Substitutions in a nanobody designed against a helix-hairpin-helix protein

The target was a bacterial helix-hairpin-helix domain-containing protein.

Target sequence: MKWAWAWVLGCVLMGSGRSDAASSRTQYVGVVNLNEASAAELDLLPGVGEKAAQRILEHRKKRPFGRVEELVRVKGFGKKKFLKLRAHLALSGPTTLKQEKVPAPQPPGREGNVTNP

Starting nanobody sequence: QVQLQESGGGLVQAGGSLRLSCAASGGTFSSDDMAWFRQAPGKAREFAAGIDPDGDSTDYEDSVKGRFTISRDNAKNTMYLQMNSLKPEDTAVYYCAAGIFIFDEDGNLLTIADYWGKGTQVTVSS

Modelled complex:
């Protein structure tokens, strides 16, 4: 309990474009193989851009990842970022990660639209 | 080969103090977390204190907070545990560990240490 990470950061983007109801959100599905994924595939991870992806490639050239937690040894990847990415990391198997925009479904309770063509 | 060697354990009266050292050899630990775990007789090995690679963030198990102080000297490749106000409940084998120590939101350790020392006995008599 004492070492549990508390999320306090990451709300900087709430200032504009308010993520109110009915907004779309980016959903991430699948995993990346840290030892085999291309820079483009790594770039799909949330919060990972081209420079961070290149640092992963440089790291694994020196020593392949033996555990996904070793990502925190790569510059720019702290423990909080690792926890956000954890579900999308793998060391074996194909890279399957995809980004999807998933709008929140609205109830069709305003069926008055249905009465008009 | 990376090796960790603990020293400074022994027998001490309740209320006393000990300073443990953990010297690392065969590699550098400047990018590793380091920690002390302890195992009391008949109990599982448990986290006691941890310190990040730069020494800027420390964490302690509740029962030792305020009495134990973890520190590290990366130039000497050595970690320390200053243990003050010792209690009989602190009796345990103390293990130095290095690696990546990540806890989930419930406080469970998600990782296993990459390296362990052989342990040093601390015995606190009443």

Every binding outcome here was computed from predicted structures, and nothing was measured.

The first variant, G107V in the binder's CDR3, had lower predicted affinity than the starting design, which remained the template for further substitutions. G107 had made no stable contact with the target, yet with valine there the complex could not be modelled reliably. A branched side chain may have restricted a loop that needed the flexibility of glycine.

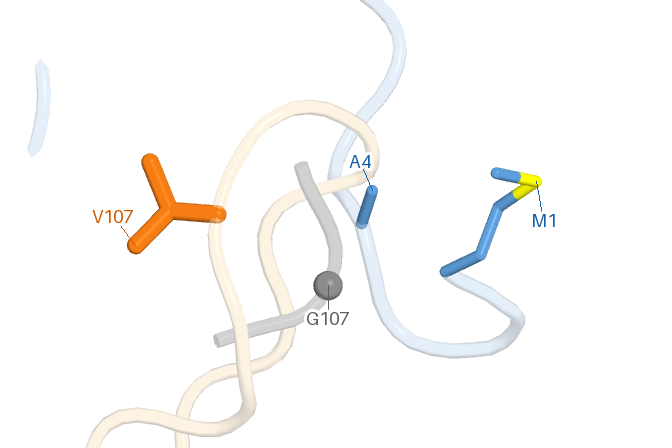
G107V is shown with target M1 and A4, with the old residue in gray, the new in orange and the target's residues in blue. Only one of the repeated predictions is pictured each time, with dashes for its possible hydrogen bonds; the text follows the consensus of the predictions, so the two can differ.

I100A, also in CDR3, ranked far worse. The isoleucine had rested against E69, E70, V72 and R73 on a target helix, and the alanine variant had no dependable placement. Even charged residues offer nonpolar surface along their side chains, and a single methyl group was probably too small to cover this patch.

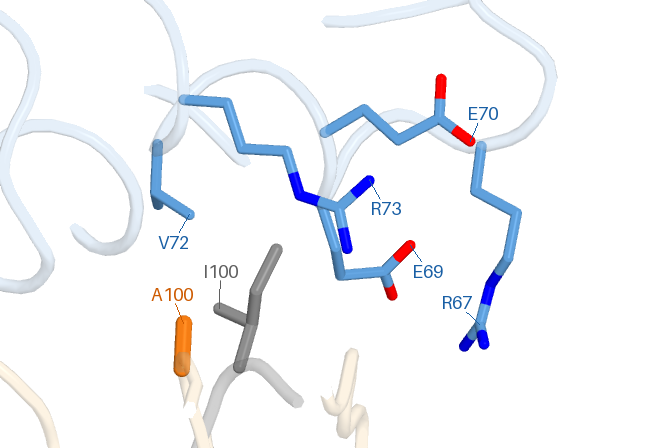
I100A is shown with target R67, E69, E70, V72 and R73.

S31I in CDR1 was predicted to strengthen binding, and this variant became the template. Neither serine nor isoleucine touched the target consistently in this comparison, so the contacts did not explain the gain.

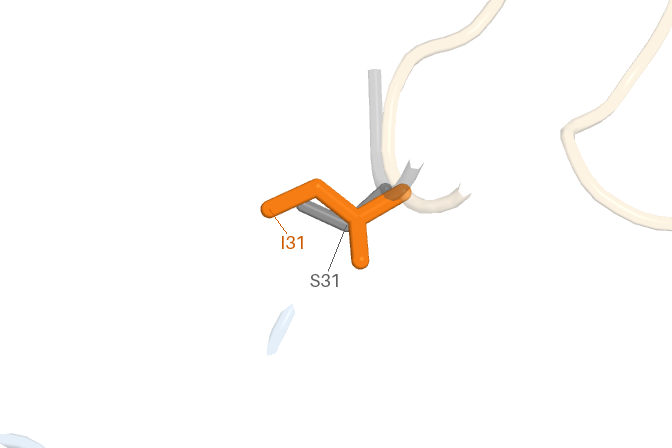
S31I is shown with no target residue close enough to draw.

The combination of D32N in CDR1 with L110I and D114F in CDR3 raised predicted affinity, and all three entered the template. At binder position 32, a salt bridge to target R73 became a hydrogen bond. I110 kept the leucine's contact with target R86 and also reached L83. D114 had formed salt bridges with target R67 and R73, whereas F114 lay against R67, E69 and E70.

The binder also shifted, its A113 gaining a backbone hydrogen bond to target R67 while its I102 lost contact with target E69. A broad, neutral ring may have suited this patch of mixed charges better than an aspartate near two glutamates, but the gain could not be assigned to any one substitution.

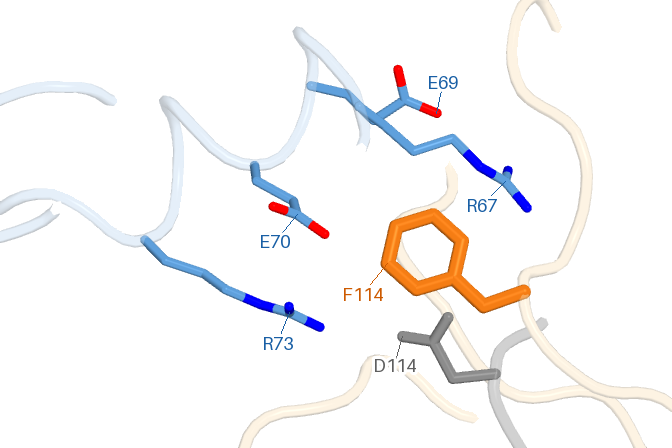
D114F is shown with target R67, E69, E70 and R73.

With I112L and F114L together, computed binding went down sharply. Binder position 112 kept its backbone hydrogen bond to target R67, but the pose moved, and L114 touched only target R67 where the ring had also covered E69 and E70. The smaller footprint was a plausible cause, although the altered branching at 112 could also have contributed.

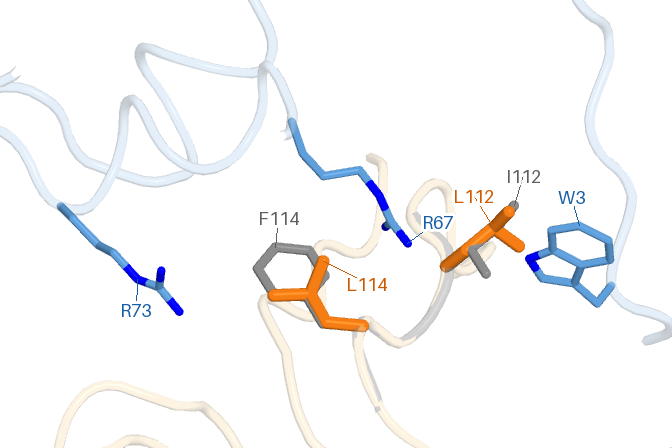
F114L and I112L are shown with target W3, R67 and R73.

I112S alone was predicted to weaken binding greatly. The backbone hydrogen bond to target R67 again survived, but the binder moved and its F114 lost contact with target E69. This suggested that the isoleucine side chain helped to position the neighbouring part of the loop, a task for which a small, polar serine was poorly suited.

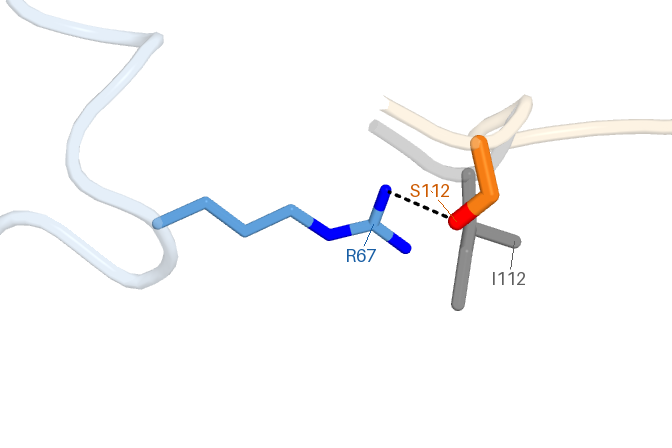
I112S is shown with target R67.

D59H in CDR2 ranked far below the template. The aspartate had no persistent contact with the target, yet the histidine variant yielded no reliable binding geometry. No direct interaction accounted for the loss.

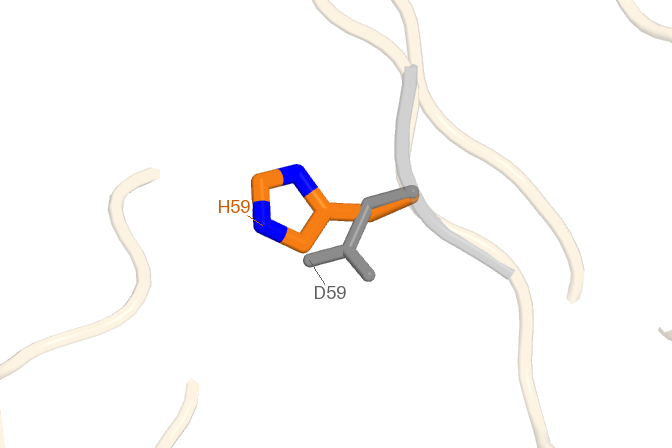
D59H is shown with no target residue within drawing distance.

Predicted affinity was much lower for F103V in CDR3. Both phenylalanine and valine only grazed target L83, but the binder settled into a different pose. Since the direct contact was marginal either way, the aromatic ring may have mattered mainly by supporting the shape of the loop.

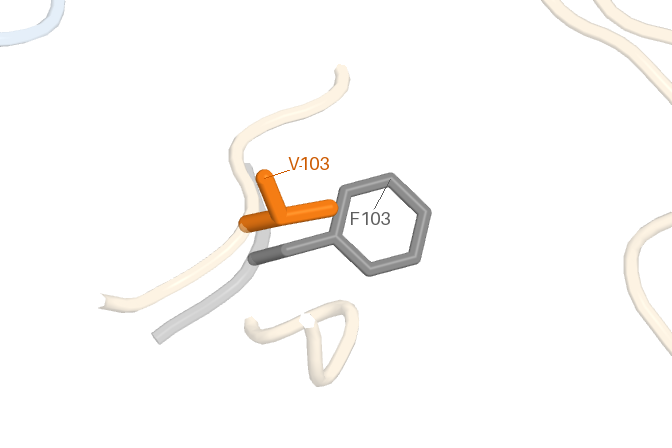
F103V is shown with no target residue near enough to include.

A variant joining the reversion I31S with T111S and I112D ranked worse. In the template, binder I31 had by now come to lie against target R73, and serine replaced that packing with a backbone hydrogen bond. Binder position 111 still touched target E69, while D112 lost the backbone hydrogen bond to target R67 and only brushed it. Target E69 regained contact with binder I102 but lost it with F114. The new aspartate thus formed no salt bridge with the nearby arginine, though its share of the decline could not be separated from those of the two serines.

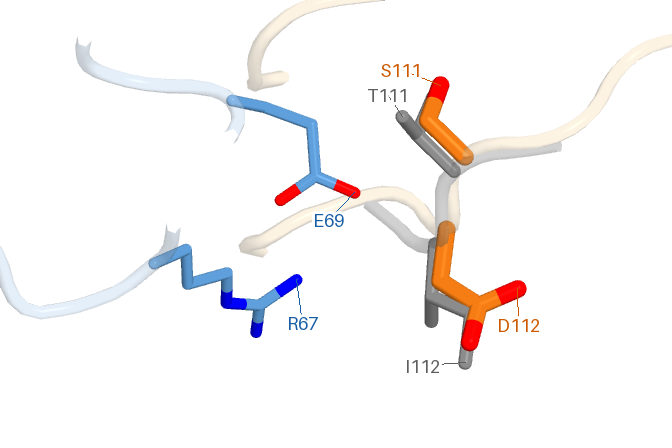
I112D and T111S are shown with target R67 and E69.

Pairing I100R with F114Q lowered computed binding steeply. Between them, binder I100 and F114 had covered target R67, E69, E70, V72 and R73, and without them the binder could not be placed with confidence. Exchanging two hydrophobic side chains for flexible, polar ones probably removed much of the packing at this site.

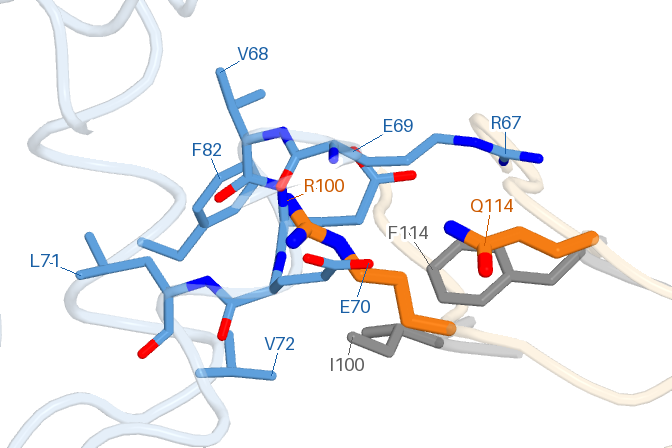
I100R and F114Q are shown with target residues including R67, E69, E70, V72 and F82.

The single substitution F114I also ranked far worse. The phenylalanine had spanned target R67, E69 and E70, whereas isoleucine gave no well-defined complex. Hydrophobicity alone was apparently insufficient here. In keeping with the earlier variants carrying leucine or glutamine, the position seemed to need the reach and flat face of a ring.

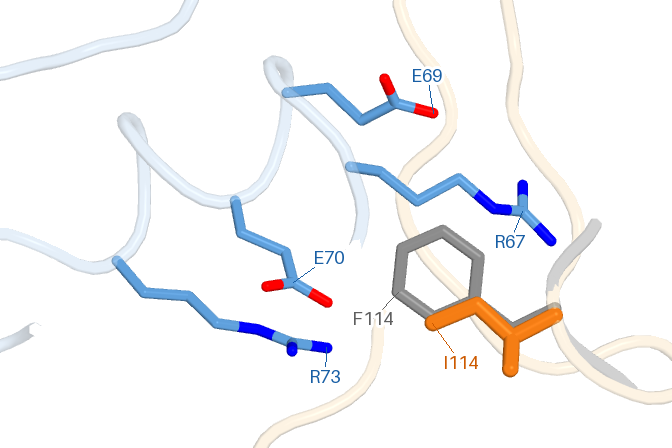
F114I is shown with target R67, E69, E70 and R73.

D104Y in CDR3 brought a large fall in predicted affinity. The aspartate had made only glancing contact with target L83, and the tyrosine variant had no trustworthy pose. So slight a contact explained little, although a bulky ring in place of a short acidic group might have disturbed the loop.

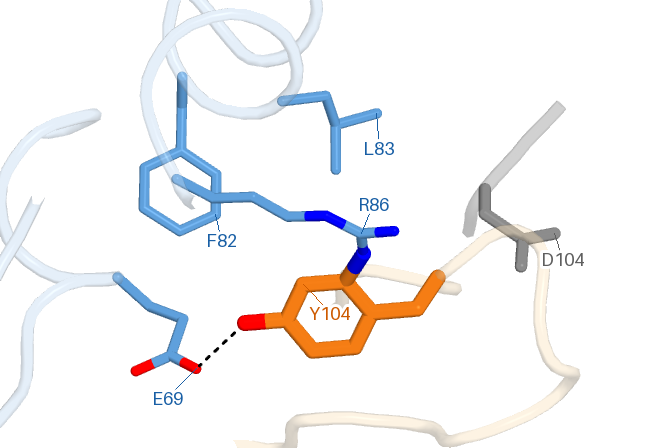
D104Y is shown with target E69, F82, L83 and R86.

I100R, this time on its own, was predicted to weaken binding severely. The isoleucine's packing against target E69, E70, V72 and R73 gave way to an uncertain pose. The two glutamates might have seemed natural partners for arginine, but the same patch held a valine and a positive charge. Taken with I100A, the result pointed to a need for nonpolar bulk at binder position 100.

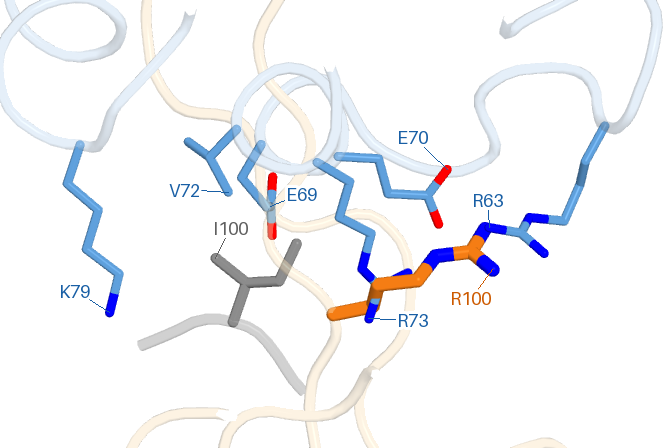
I100R is shown with target R63, E69, E70, V72, R73 and K79.

Computed binding dropped far below that of the template when G99D, I100A and I102V were combined in CDR3. Binder G99 had lightly touched target R73, I100 had covered the patch around target V72, and I102 had sat against target K79, F82 and L83. No reliable arrangement remained. I100A had already been very costly in the starting design, so this variant said little about the other two substitutions.

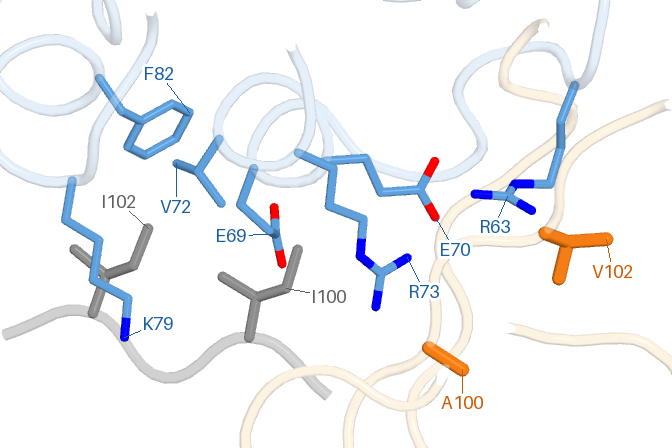
I100A and I102V are shown with target residues including E69, V72, R73, K79 and F82.

G99R with F101I ranked much worse as well. In the template, binder G99 had skimmed target R73 and binder F101 had made a backbone hydrogen bond to target K79, but the variant had no settled position on the target. The added arginine may have crowded or repelled R73, or the branched isoleucine may have distorted the bonded backbone. Neither was tested alone.

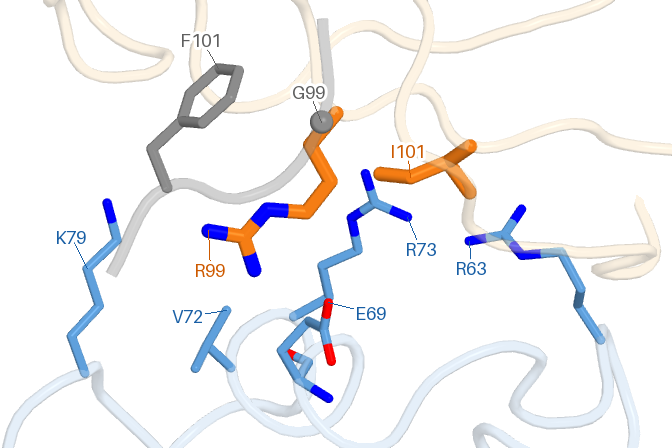
G99R and F101I are shown with target R63, E69, V72, R73 and K79.

D59H together with D106R in CDR3 gave higher predicted affinity, and both were carried into the template. Neither position had a stable target contact before or after, so the contacts offered no explanation. Because D59H alone had ranked far worse on the same template, D106R made the difference between those two variants. Whether it would have helped without the histidine remained unknown.

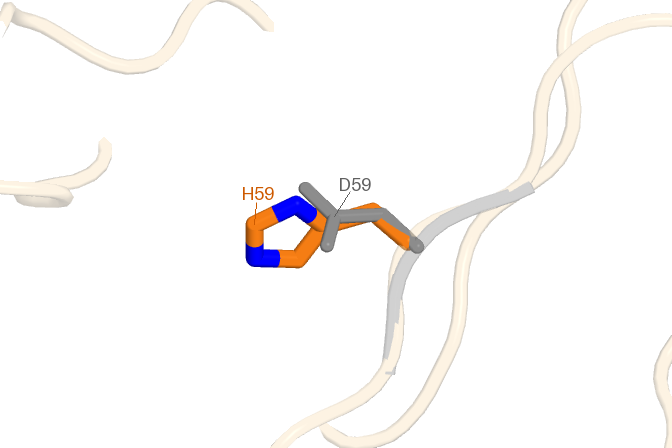
D59H is shown without target residues, none being close enough to draw.

This variant was the best overall. It carried S31I, D32N, D59H, D106R, L110I and D114F, ranked far better than the starting design, and had a confidently predicted interface.

Final nanobody sequence: QVQLQESGGGLVQAGGSLRLSCAASGGTFSINDMAWFRQAPGKAREFAAGIDPDGDSTHYEDSVKGRFTISRDNAKNTMYLQMNSLKPEDTAVYYCAAGIFIFDERGNLITIAFYWGKGTQVTVSS

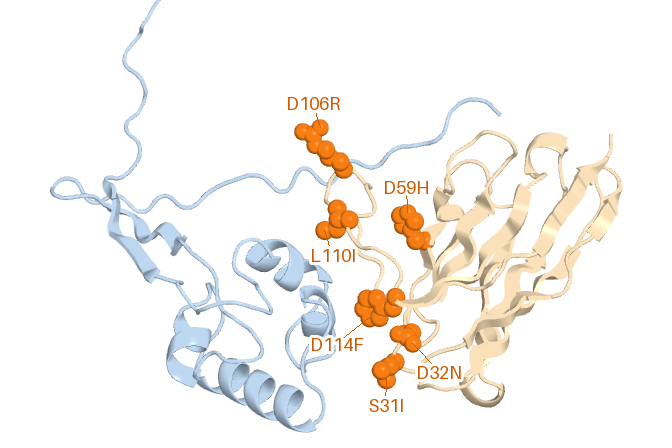
The whole final complex is shown with the target in pale blue, the binder in pale orange and the side chains that differ from the start as orange spheres.

Against this target, the predictions favored a binder that laid hydrophobic CDR3 side chains across a highly charged, largely helical surface. The clearest preferences were isoleucine at binder position 100, over target E69, E70, V72 and R73, and phenylalanine at 114, over target R67, E69 and E70. Binder I102 and I110 extended the packing to target K79, F82, L83 and R86, and binder T111 touched target E69, although none of these three was varied alone.

Polar contacts completed the favored interface. Backbone hydrogen bonds joined binder F101 to target K79, and binder I112 and A113 to target R67, with isoleucine the preferred side chain at 112. In CDR1, I31 packed against target R73, N32 hydrogen-bonded to the same arginine, and the acidic D33 formed a salt bridge with target K79.

The predictions disfavored a small or positively charged residue at binder position 100, loss of the ring at 114, and serine at 112. Placing an opposite charge beside a charged target residue did not make up for lost packing. They also favored keeping binder F103, D104 and G107, which had little or no contact with the target but may have held CDR3 in the shape that this surface required.